Researcher: The target is the tRNA-binding domain of the phenylalanine–tRNA ligase beta subunit from Pseudomonas aeruginosa.

Target sequence: AGAFSGVVVGEVLSTEQHPDADKLRVCQVSNGSETFQVVCGAPNVRAGLKIPFAMIGAELPDDFKIKKAKLRGVESFGMLCSAKELQISEENAGLLELPADAPVGQDVR

Starting minibinder: NEVDKLKSPEEVRRYLRRMARRVLRKYGKDLELAQVVIEKRVQNAEEDLKDPKLKKAAREMLEVFREIIEELKRQ

Predicted starting complex, target first:
């Protein structure tokens, strides 16, 4: 059984530089029905990318609950996940990139 | 619930330092990802703490971690 819940296939619709933090991006992420603002620090985030999107209420490994947060003054309504955070792999740097045909909104497990 | 056992600002600081070290080890060179995770976990802890003095300690540690991460990025 998976060690996490509340994580779906998301699609990054857009990114822009965070106004107060050079290496953070403010992203618009779709879960297939709605679009959410999510702050992300990954170098590989870009429009069109399919990624594991931990929505508000998601529970990640090591007792990590995803709640609304404010990162350097910008609200974030979820988290885009690396393979390391989901404990799937130790290999890839950055976000776990899902296949281009991954069905947006589907539970990642 | 782990934070329910913390009774002093120093205990909060120690707990959060241990958490931040764990995240930094996990993410290694991915400091911006580590930063996002650390900040979210500190905010969770602040929300879960009940005592205003302990909440204040957690908020102060957020700023400390931001400074540490910026210094690490410069190395």
């Amino acid at each position: 059984a998976g060690a996490f819940s509340g994580v779906v296939v998301g699609e990054v619709l857009s990114t822009e530089q965070h106004p107060d933090a050079d290496k953070l991006r403010v992203c618009q992420v779709s879960n297939g029905s709605e679009t959410f603002q999510v702050v992300c620090g990954a170098p590989n985030v870009r429009a069109g990318l399919k990624i594991p999107f931990a929505m508000i209420g998601a529970e990640l490994p090591d007792d990590f609950k995803i709640k609304k947060a404010k990162l350097r003054g910008v609200e974030s309504f979820g988290m885009l996940c690396s393979a390391k955070e989901l404990q799937i792999s130790e290999e890839n740097a950055g976000l776990l990139e899902l296949p281009a045909d991954a069905p947006v909104g589907q539970d990642v497990r | 619930n782990e934070v329910d056992k913390l009774k002093s600002p120093e205990e909060v600081r120690r707990y959060l330092r241990r958490m931040a070290r764990r995240v930094l080890r996990k993410y290694g060179k991915d400091l911006e990802l580590a930063q996002v995770v650390i900040e979210k976990r500190v905010q969770n802890a602040e929300e879960d703490l009940k005592d205003p003095k302990l909440k204040k300690a957690a908020r102060e540690m957020l700023e400390v971690f931001r400074e540490i991460i910026e210094e690490l990025k410069r190395q």

All structures and binding effects here are computed, not measured.

What happens to binding if we go with Glu32→Thr + Gln43→Met in the binder?

Modeller: It is predicted to weaken, so the starting design remains the reference, the best so far, on which each step builds. On binder helix 2, Thr32 keeps the glutamate's contacts with target Lys23 and Gly41 and adds Leu24. Met43 still rests on target Ala69 but cannot make glutamine's hydrogen bond to the Lys70 backbone, a possible cost.

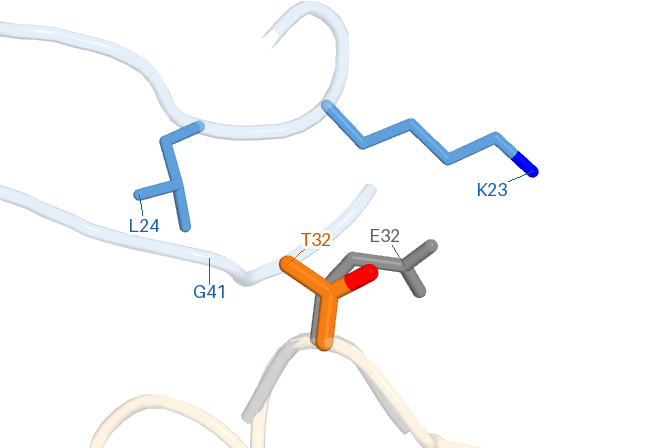
Glu32→Thr, with the old side chain gray, the new one orange, and target Lys23, Leu24 and Gly41 blue. In every panel, a dashed line is a polar contact in that particular model; the text follows the consensus of the predictions, so the two can differ.

Researcher: With Asp30→Gln + Gln35→Ile + Arg41→Met, does the binder hold on any differently?

Modeller: Yes, its predicted hold loosens, and the reference stays. Binder loop position 30 trades a salt bridge with target Lys84 for a hydrogen bond to the Asn92 backbone, while position 35 remains peripheral. Met41 still meets target Phe64 but loses arginine's bond to the Asp62 backbone. No single swap can be blamed.

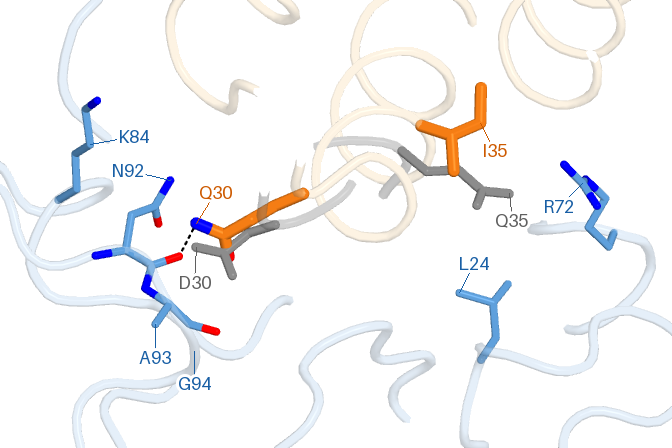
Asp30→Gln and Gln35→Ile, with target Leu24, Arg72, Lys84 and Asn92.

Researcher: Choose one label for Glu32→Trp + Arg41→Ala + Glu70→Tyr: beneficial, detrimental or neutral.

Modeller: Detrimental, strongly so in the prediction, and we drop it. No reliable bound arrangement emerges. In the reference, Glu32 touches target Lys23 and Gly41, Arg41 engages target Asp62 and Phe64, and Glu70 pairs with target Arg72, so several supports may fail together.

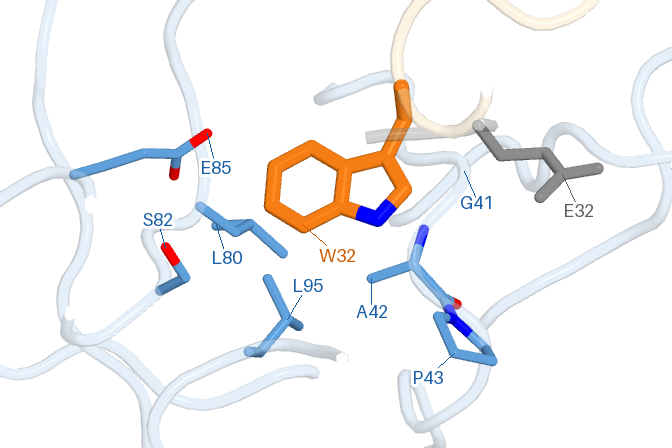
Glu32→Trp, with target Gly41, Ala42, Pro43 and Ser82.

Researcher: Assess whether Leu33→His + Arg41→Thr + Glu47→Ile damages binding.

Modeller: It does; modelled binding suffers badly, and the reference stands. The binder's placement is uncertain. Polar histidine may suit target Ala42 and Gly94 less than leucine does, threonine is probably too short to reach target Asp62, and isoleucine cannot keep Glu47's salt bridge to target Lys67.

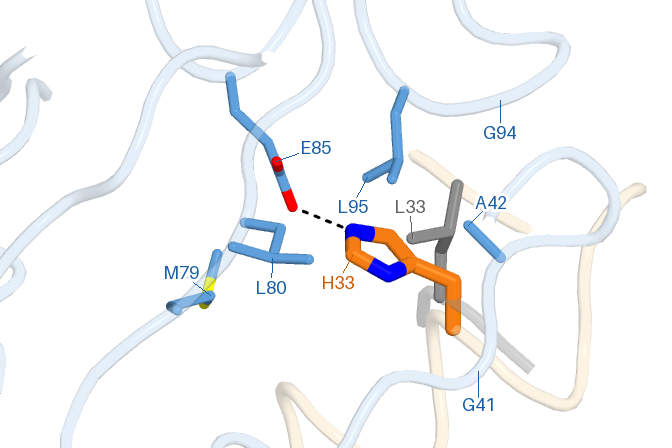
Leu33→His, with target Gly41, Ala42, Met79 and Gly94.

Researcher: Give me a call on Val36→Tyr + Arg66→Lys: keep, cut or indifferent?

Modeller: Cut; predicted binding is far worse, with no dependable complex. Binder Val36 lightly brushes target Leu24, Val39, Gly41, Leu71 and Met79, where a tyrosine ring may not fit. On helix 3, lysine retains the positive charge that Arg66 places beside target Arg72. Their effects cannot be separated.

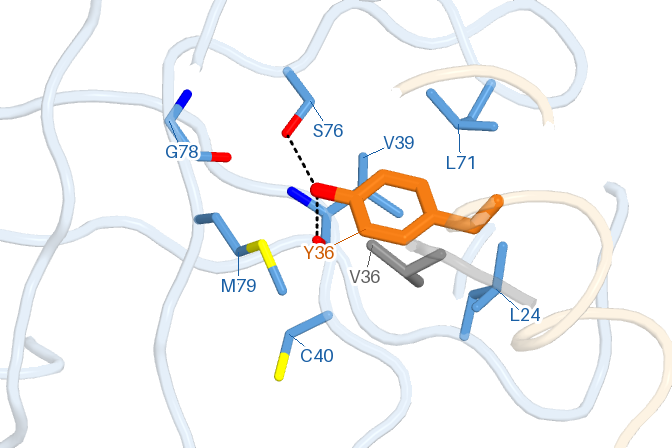
Val36→Tyr, with target Leu24, Val39, Leu71 and Met79.

Researcher: What happens to binding with Tyr27→His + Asp30→Tyr?

Modeller: Nothing much is predicted, so the reference stays. On helix 1, His27 keeps tyrosine's hydrogen bond to target Glu85 but loses Ser82 and Lys84. Tyr30 gives up the salt bridge to target Lys84 and lies against Asn92 as well as Ala93, perhaps offsetting the losses.

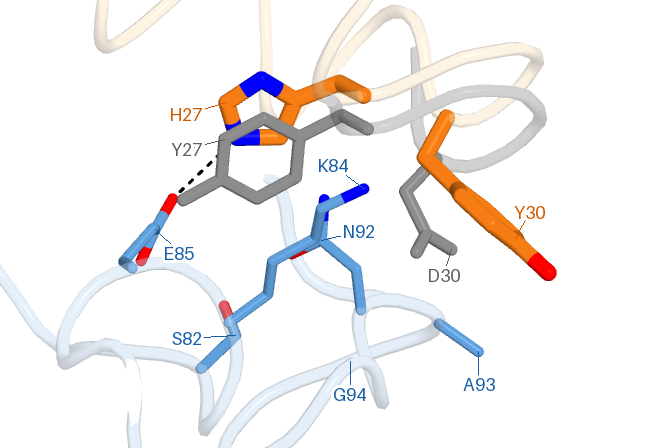
Tyr27→His and Asp30→Tyr, with target Ser82, Lys84, Glu85, Asn92 and Ala93.

Researcher: If we swap in Asp48→Tyr, does the hold change?

Modeller: Yes, the binder loses much of its predicted hold and has no trustworthy placement, so Asp48 stays. This helix 2 aspartate forms a salt bridge with target Lys67. Since the swap comes alone, it suggests that negative charge, small size or both matter here.

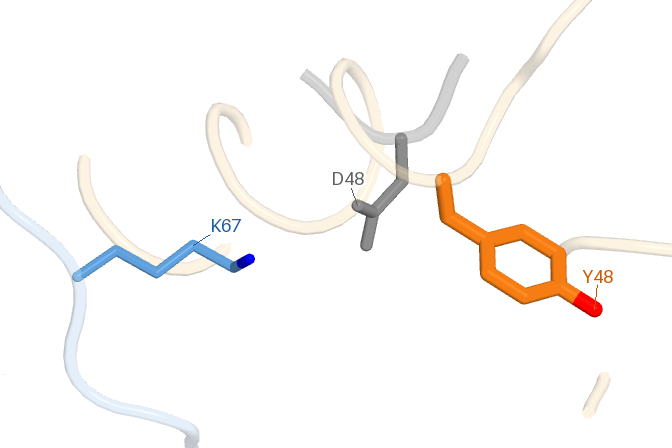
Asp48→Tyr, with target Lys67.

Researcher: Is Glu39→Tyr + Gln43→Ser beneficial, detrimental or neutral?

Modeller: Neutral by prediction, and not carried forward. Tyr39 still touches target Leu71 and replaces the Arg72 salt bridge with packing. The shorter Ser43 loses the bond to target Lys70's backbone. Elsewhere, binder Lys73 gains a hydrogen bond to target Asp22's backbone, which may help compensate.

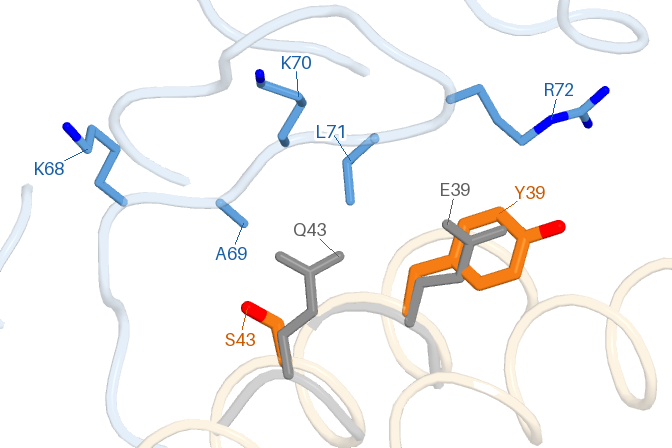
Glu39→Tyr and Gln43→Ser, with target Ala69, Lys70, Leu71 and Arg72.

Researcher: Does Asp30→Ile + Glu32→Ser damage binding?

Modeller: It does; computed binding falls sharply, and the reference holds. Isoleucine cannot pair with target Lys84, and serine offers target Lys23 and Gly41 less surface than glutamate. Without a credible bound structure, though, the contacts do not explain so large a drop.

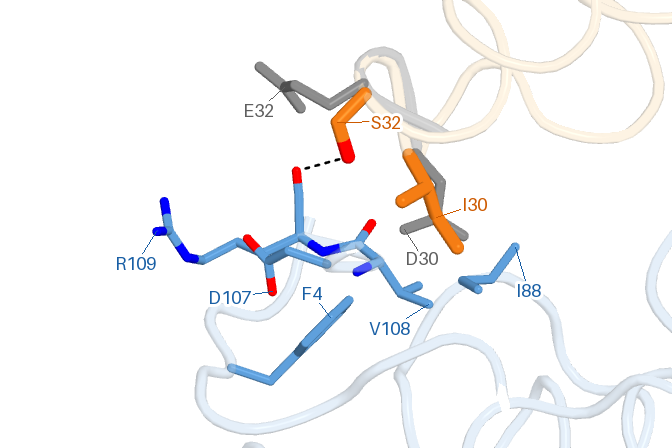
Asp30→Ile and Glu32→Ser, with the old binder laid onto the new pose, and target Phe4, Ile88 and Val108.

Researcher: Your call on Glu70→Tyr alone: keep, cut or indifferent?

Modeller: Cut; expected binding worsens greatly, and the binder cannot be placed reliably. Tyrosine removes the helix 3 charge that pairs with target Arg72 and adds bulk, either of which could matter. This swap might therefore account for the third step's result by itself.

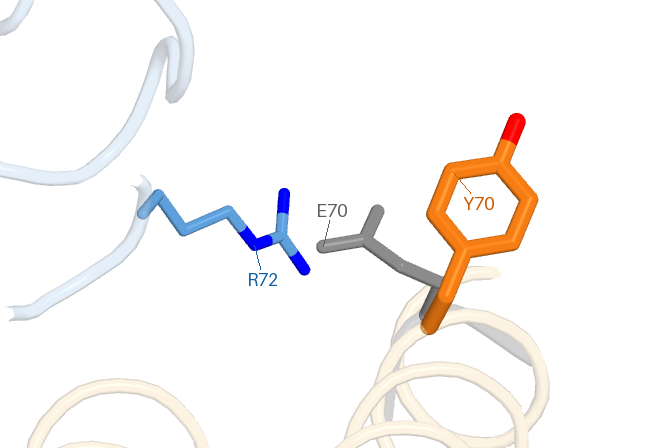
Glu70→Tyr, with target Arg72.

Researcher: What happens if we go with Lys26→Tyr?

Modeller: Predicted binding gets much weaker, leaving no convincing complex, so Lys26 stays. From helix 1 it lies against target Lys84 and forms a salt bridge with Glu85. A flexible chain with a positive tip can do both, whereas a neutral ring cannot supply the charge.

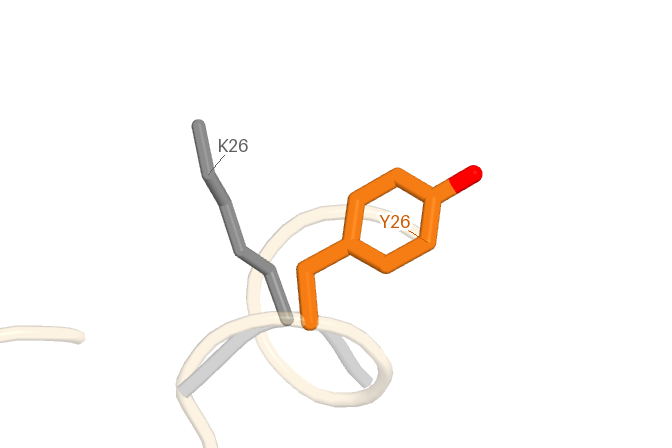
Lys26→Tyr, with the old binder laid onto the new pose and no target residue near enough to draw.

Researcher: With Asp30→Leu, does the binder hold on any differently?

Modeller: Yes, it is predicted to hold on better, and this becomes the reference. Leucine gives up the salt bridge to target Lys84 but nestles against Pro43, Asn92 and Ala93, while binder Glu32 picks up target Leu24. Nonpolar packing seems worth more here than the charge pair. Shape may matter too, although glutamine, tyrosine and isoleucine each came with other swaps.

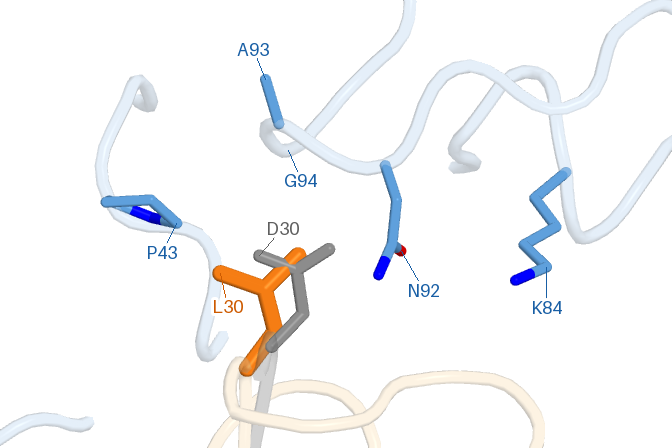
Asp30→Leu, with target Pro43, Lys84, Asn92 and Ala93.

Researcher: Choose a label for Gln35→Glu: beneficial, detrimental or neutral.

Modeller: Neutral in the prediction, so Gln35 stays. Glutamate exchanges contact with target Leu24 for a salt bridge to Arg72, while binder Arg66 stops packing against that arginine. The gains and losses appear to cancel.

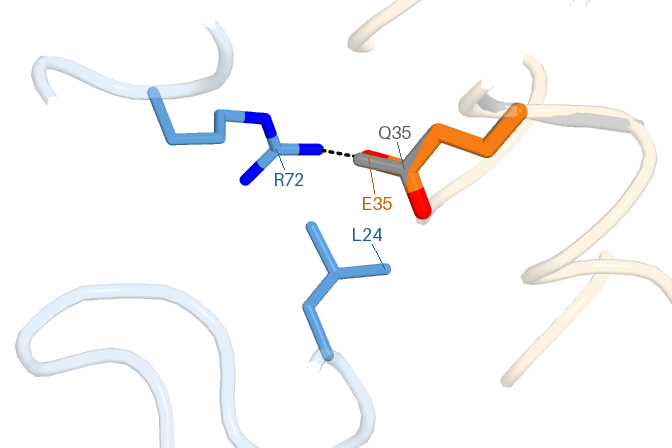
Gln35→Glu, with target Leu24 and Arg72.

Researcher: Assess whether Lys40→Met + Arg66→Trp damages binding.

Modeller: It doesn't; predicted binding improves slightly, and both join the reference. Met40 loses lysine's hydrogen bond to target Gly78's backbone but adds Ile66 to its Phe64 and Met79 contacts, a nonpolar patch that should suit it. Trp66 meets target Ala21 and Arg72 without arginine's charge repulsion. Either swap could be responsible. Binder Glu70 loses its bridge to target Arg72, so that pair seems dispensable here.

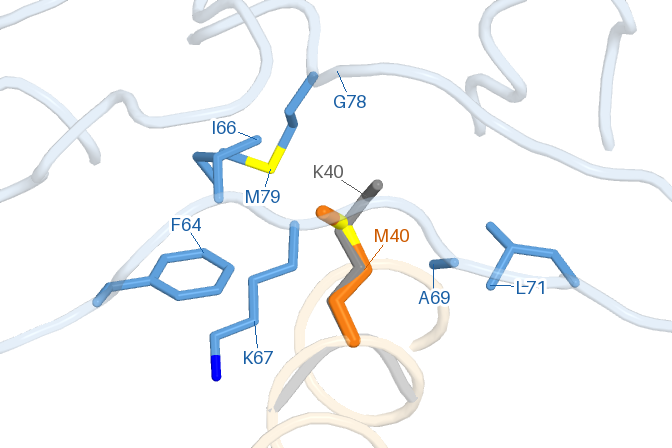
Lys40→Met, with target Phe64, Ile66, Gly78 and Met79.

Researcher: Keep, cut or indifferent on Tyr27→Asn + Gln43→Asp?

Modeller: Cut; modelled binding worsens. Asn27 retains a backbone hydrogen bond to target Asn92 but loses tyrosine's bond and packing with Glu85. Asp43 still bonds to target Lys70's backbone but leaves Ala69. Both replacements may simply be too short.

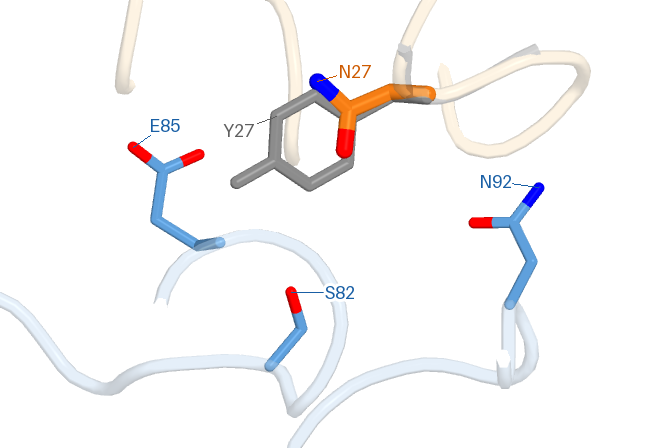
Tyr27→Asn, with target Ser82, Glu85 and Asn92.

Researcher: What happens with Leu33→Trp + Asn44→Trp + Glu63→Gln?

Modeller: Binding is predicted to get far weaker, and the reference stays. Trp33 spreads onto target Pro43, Ser82 and Leu95. Trp44 adds target Phe64, Ile66 and Ala69, bonding to the backbone of Lys68 instead of Lys65. However, Gln63 loses the salt bridge to target Arg72, and binder Lys26 loses those to target Asp62 and Glu85. The extra bulk may push polar partners out of alignment.

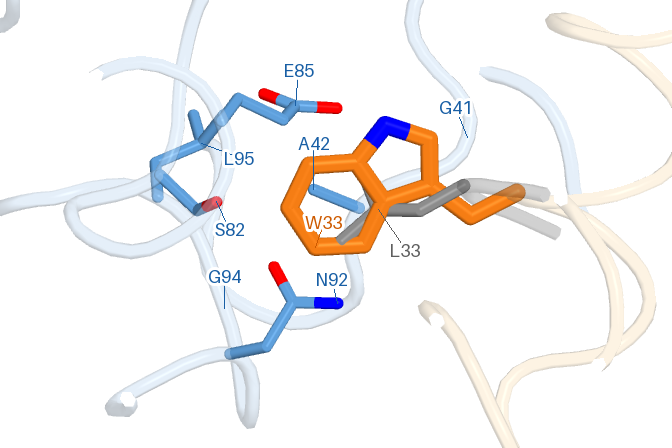
Leu33→Trp, with target Gly41, Ala42, Ser82, Gly94 and Leu95.

Researcher: Does Tyr27→Thr + Gln43→Asp change the binder's hold?

Modeller: Yes, its computed hold is far weaker, so we discard both. Again, position 27 loses target Glu85 and position 43 loses target Ala69. Binder Lys26 also loses its packing with target Lys84 and its Glu85 salt bridge. Since Asp43 appears in both steps, threonine seems less suitable than asparagine at 27, perhaps because its branching unsettles helix 1.

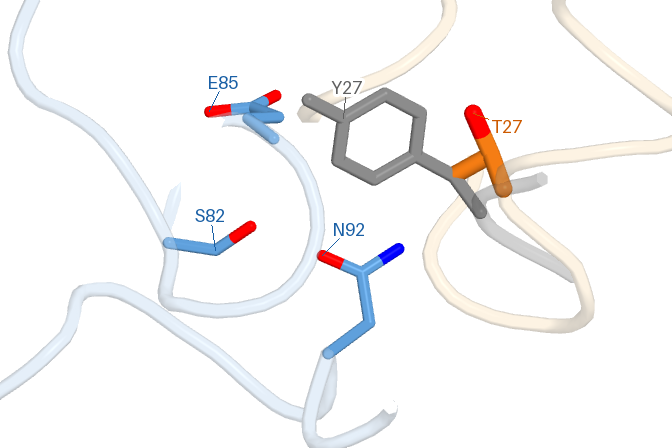
Tyr27→Thr, with target Ser82, Glu85 and Asn92.

Researcher: Which label fits Glu32→Tyr: beneficial, detrimental or neutral?

Modeller: Neutral, as modelled, leaving the reference unchanged. Tyrosine keeps glutamate's contacts with target Lys23 and Gly41 but loses Leu24. Negative charge appears unnecessary at this position.

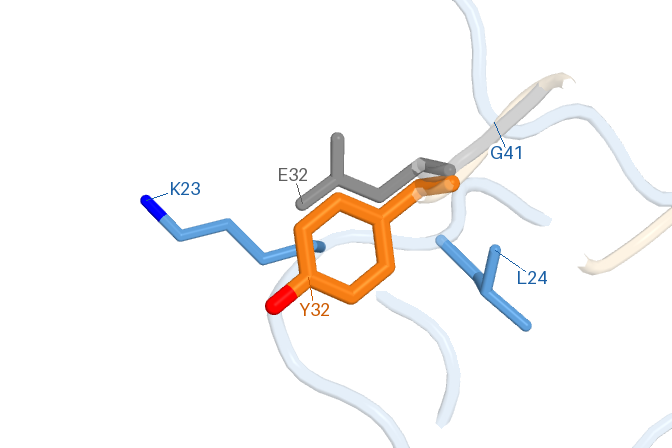
Glu32→Tyr, with target Lys23, Leu24 and Gly41.

Researcher: Assess whether Glu32→Gly + Leu33→Met + Glu47→Ser damages binding.

Modeller: It doesn't; predicted binding improves slightly, making this the reference. Gly32 only grazes its old target neighbours, and Ser47 gives up the salt bridge to target Lys67. Met33 keeps target Ala42 and Gly94, and its backbone hydrogen-bonds to that of Gly41. Binder Val36 and Val37 both gain target Met79. Helix 2 may be seating more closely, but no swap can take sole credit.

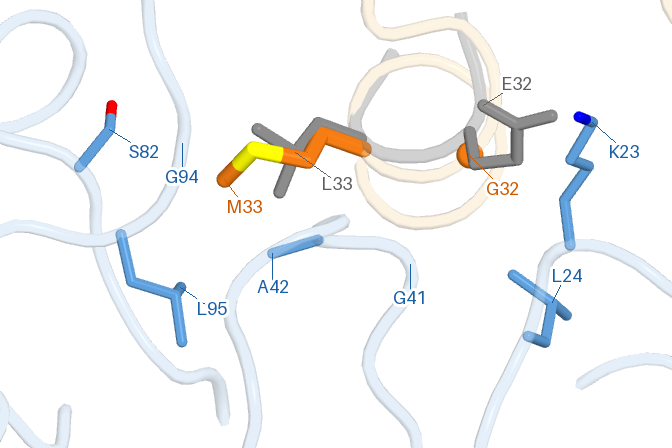
Leu33→Met and Glu32→Gly, with target Lys23, Leu24, Gly41, Ala42 and Gly94.

Researcher: Which design is best overall?

Modeller: The one carrying Asp30→Leu + Glu32→Gly + Leu33→Met + Lys40→Met + Glu47→Ser + Arg66→Trp. It is predicted to bind far better than the start, with a confidently modelled interface.

Final sequence: NEVDKLKSPEEVRRYLRRMARRVLRKYGKLLGMAQVVIEMRVQNAESDLKDPKLKKAAREMLEVFWEIIEELKRQ

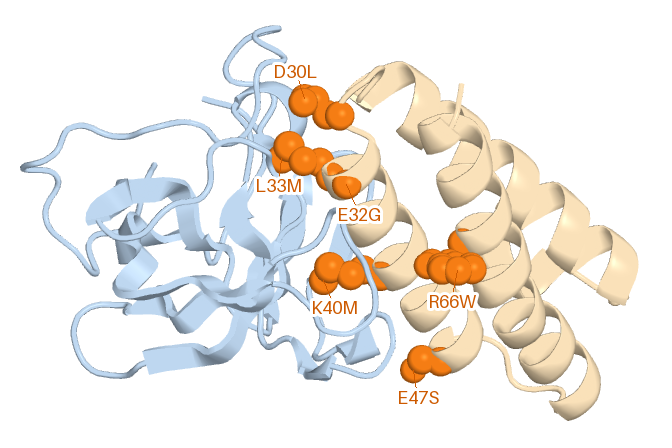
The final complex, target pale blue and binder pale orange, with side chains that differ from the start as orange spheres.

Researcher: What does this target want from a binder?

Modeller: The predictions favor moderately sized nonpolar side chains along helix 2 and the loop before it. Leu30, against target Pro43, Asn92 and Ala93, is the clearest single gain. Met33 covers target Ala42 and Gly94, while Val36, Val37 and Met40 share the target patch of Phe64, Ile66, Leu71 and Met79.

Around that core they favor polar anchors: positive Lys26 for target Asp62 and Glu85, a hydrogen-bonding ring at binder position 27 for target Glu85, and negative Asp48 for target Lys67. Binder Arg41, Gln43 and Asn44 bond to the target's backbone, while acidic Glu63 and aromatic Trp66 meet target Arg72.

They disfavor tyrosine at binder positions 26, 48 and 70. With less certainty, because those swaps came in groups, they also disfavor short side chains at 27, replacing Arg41, and large rings at 33, 36 or 44, even where a ring touches more of the target.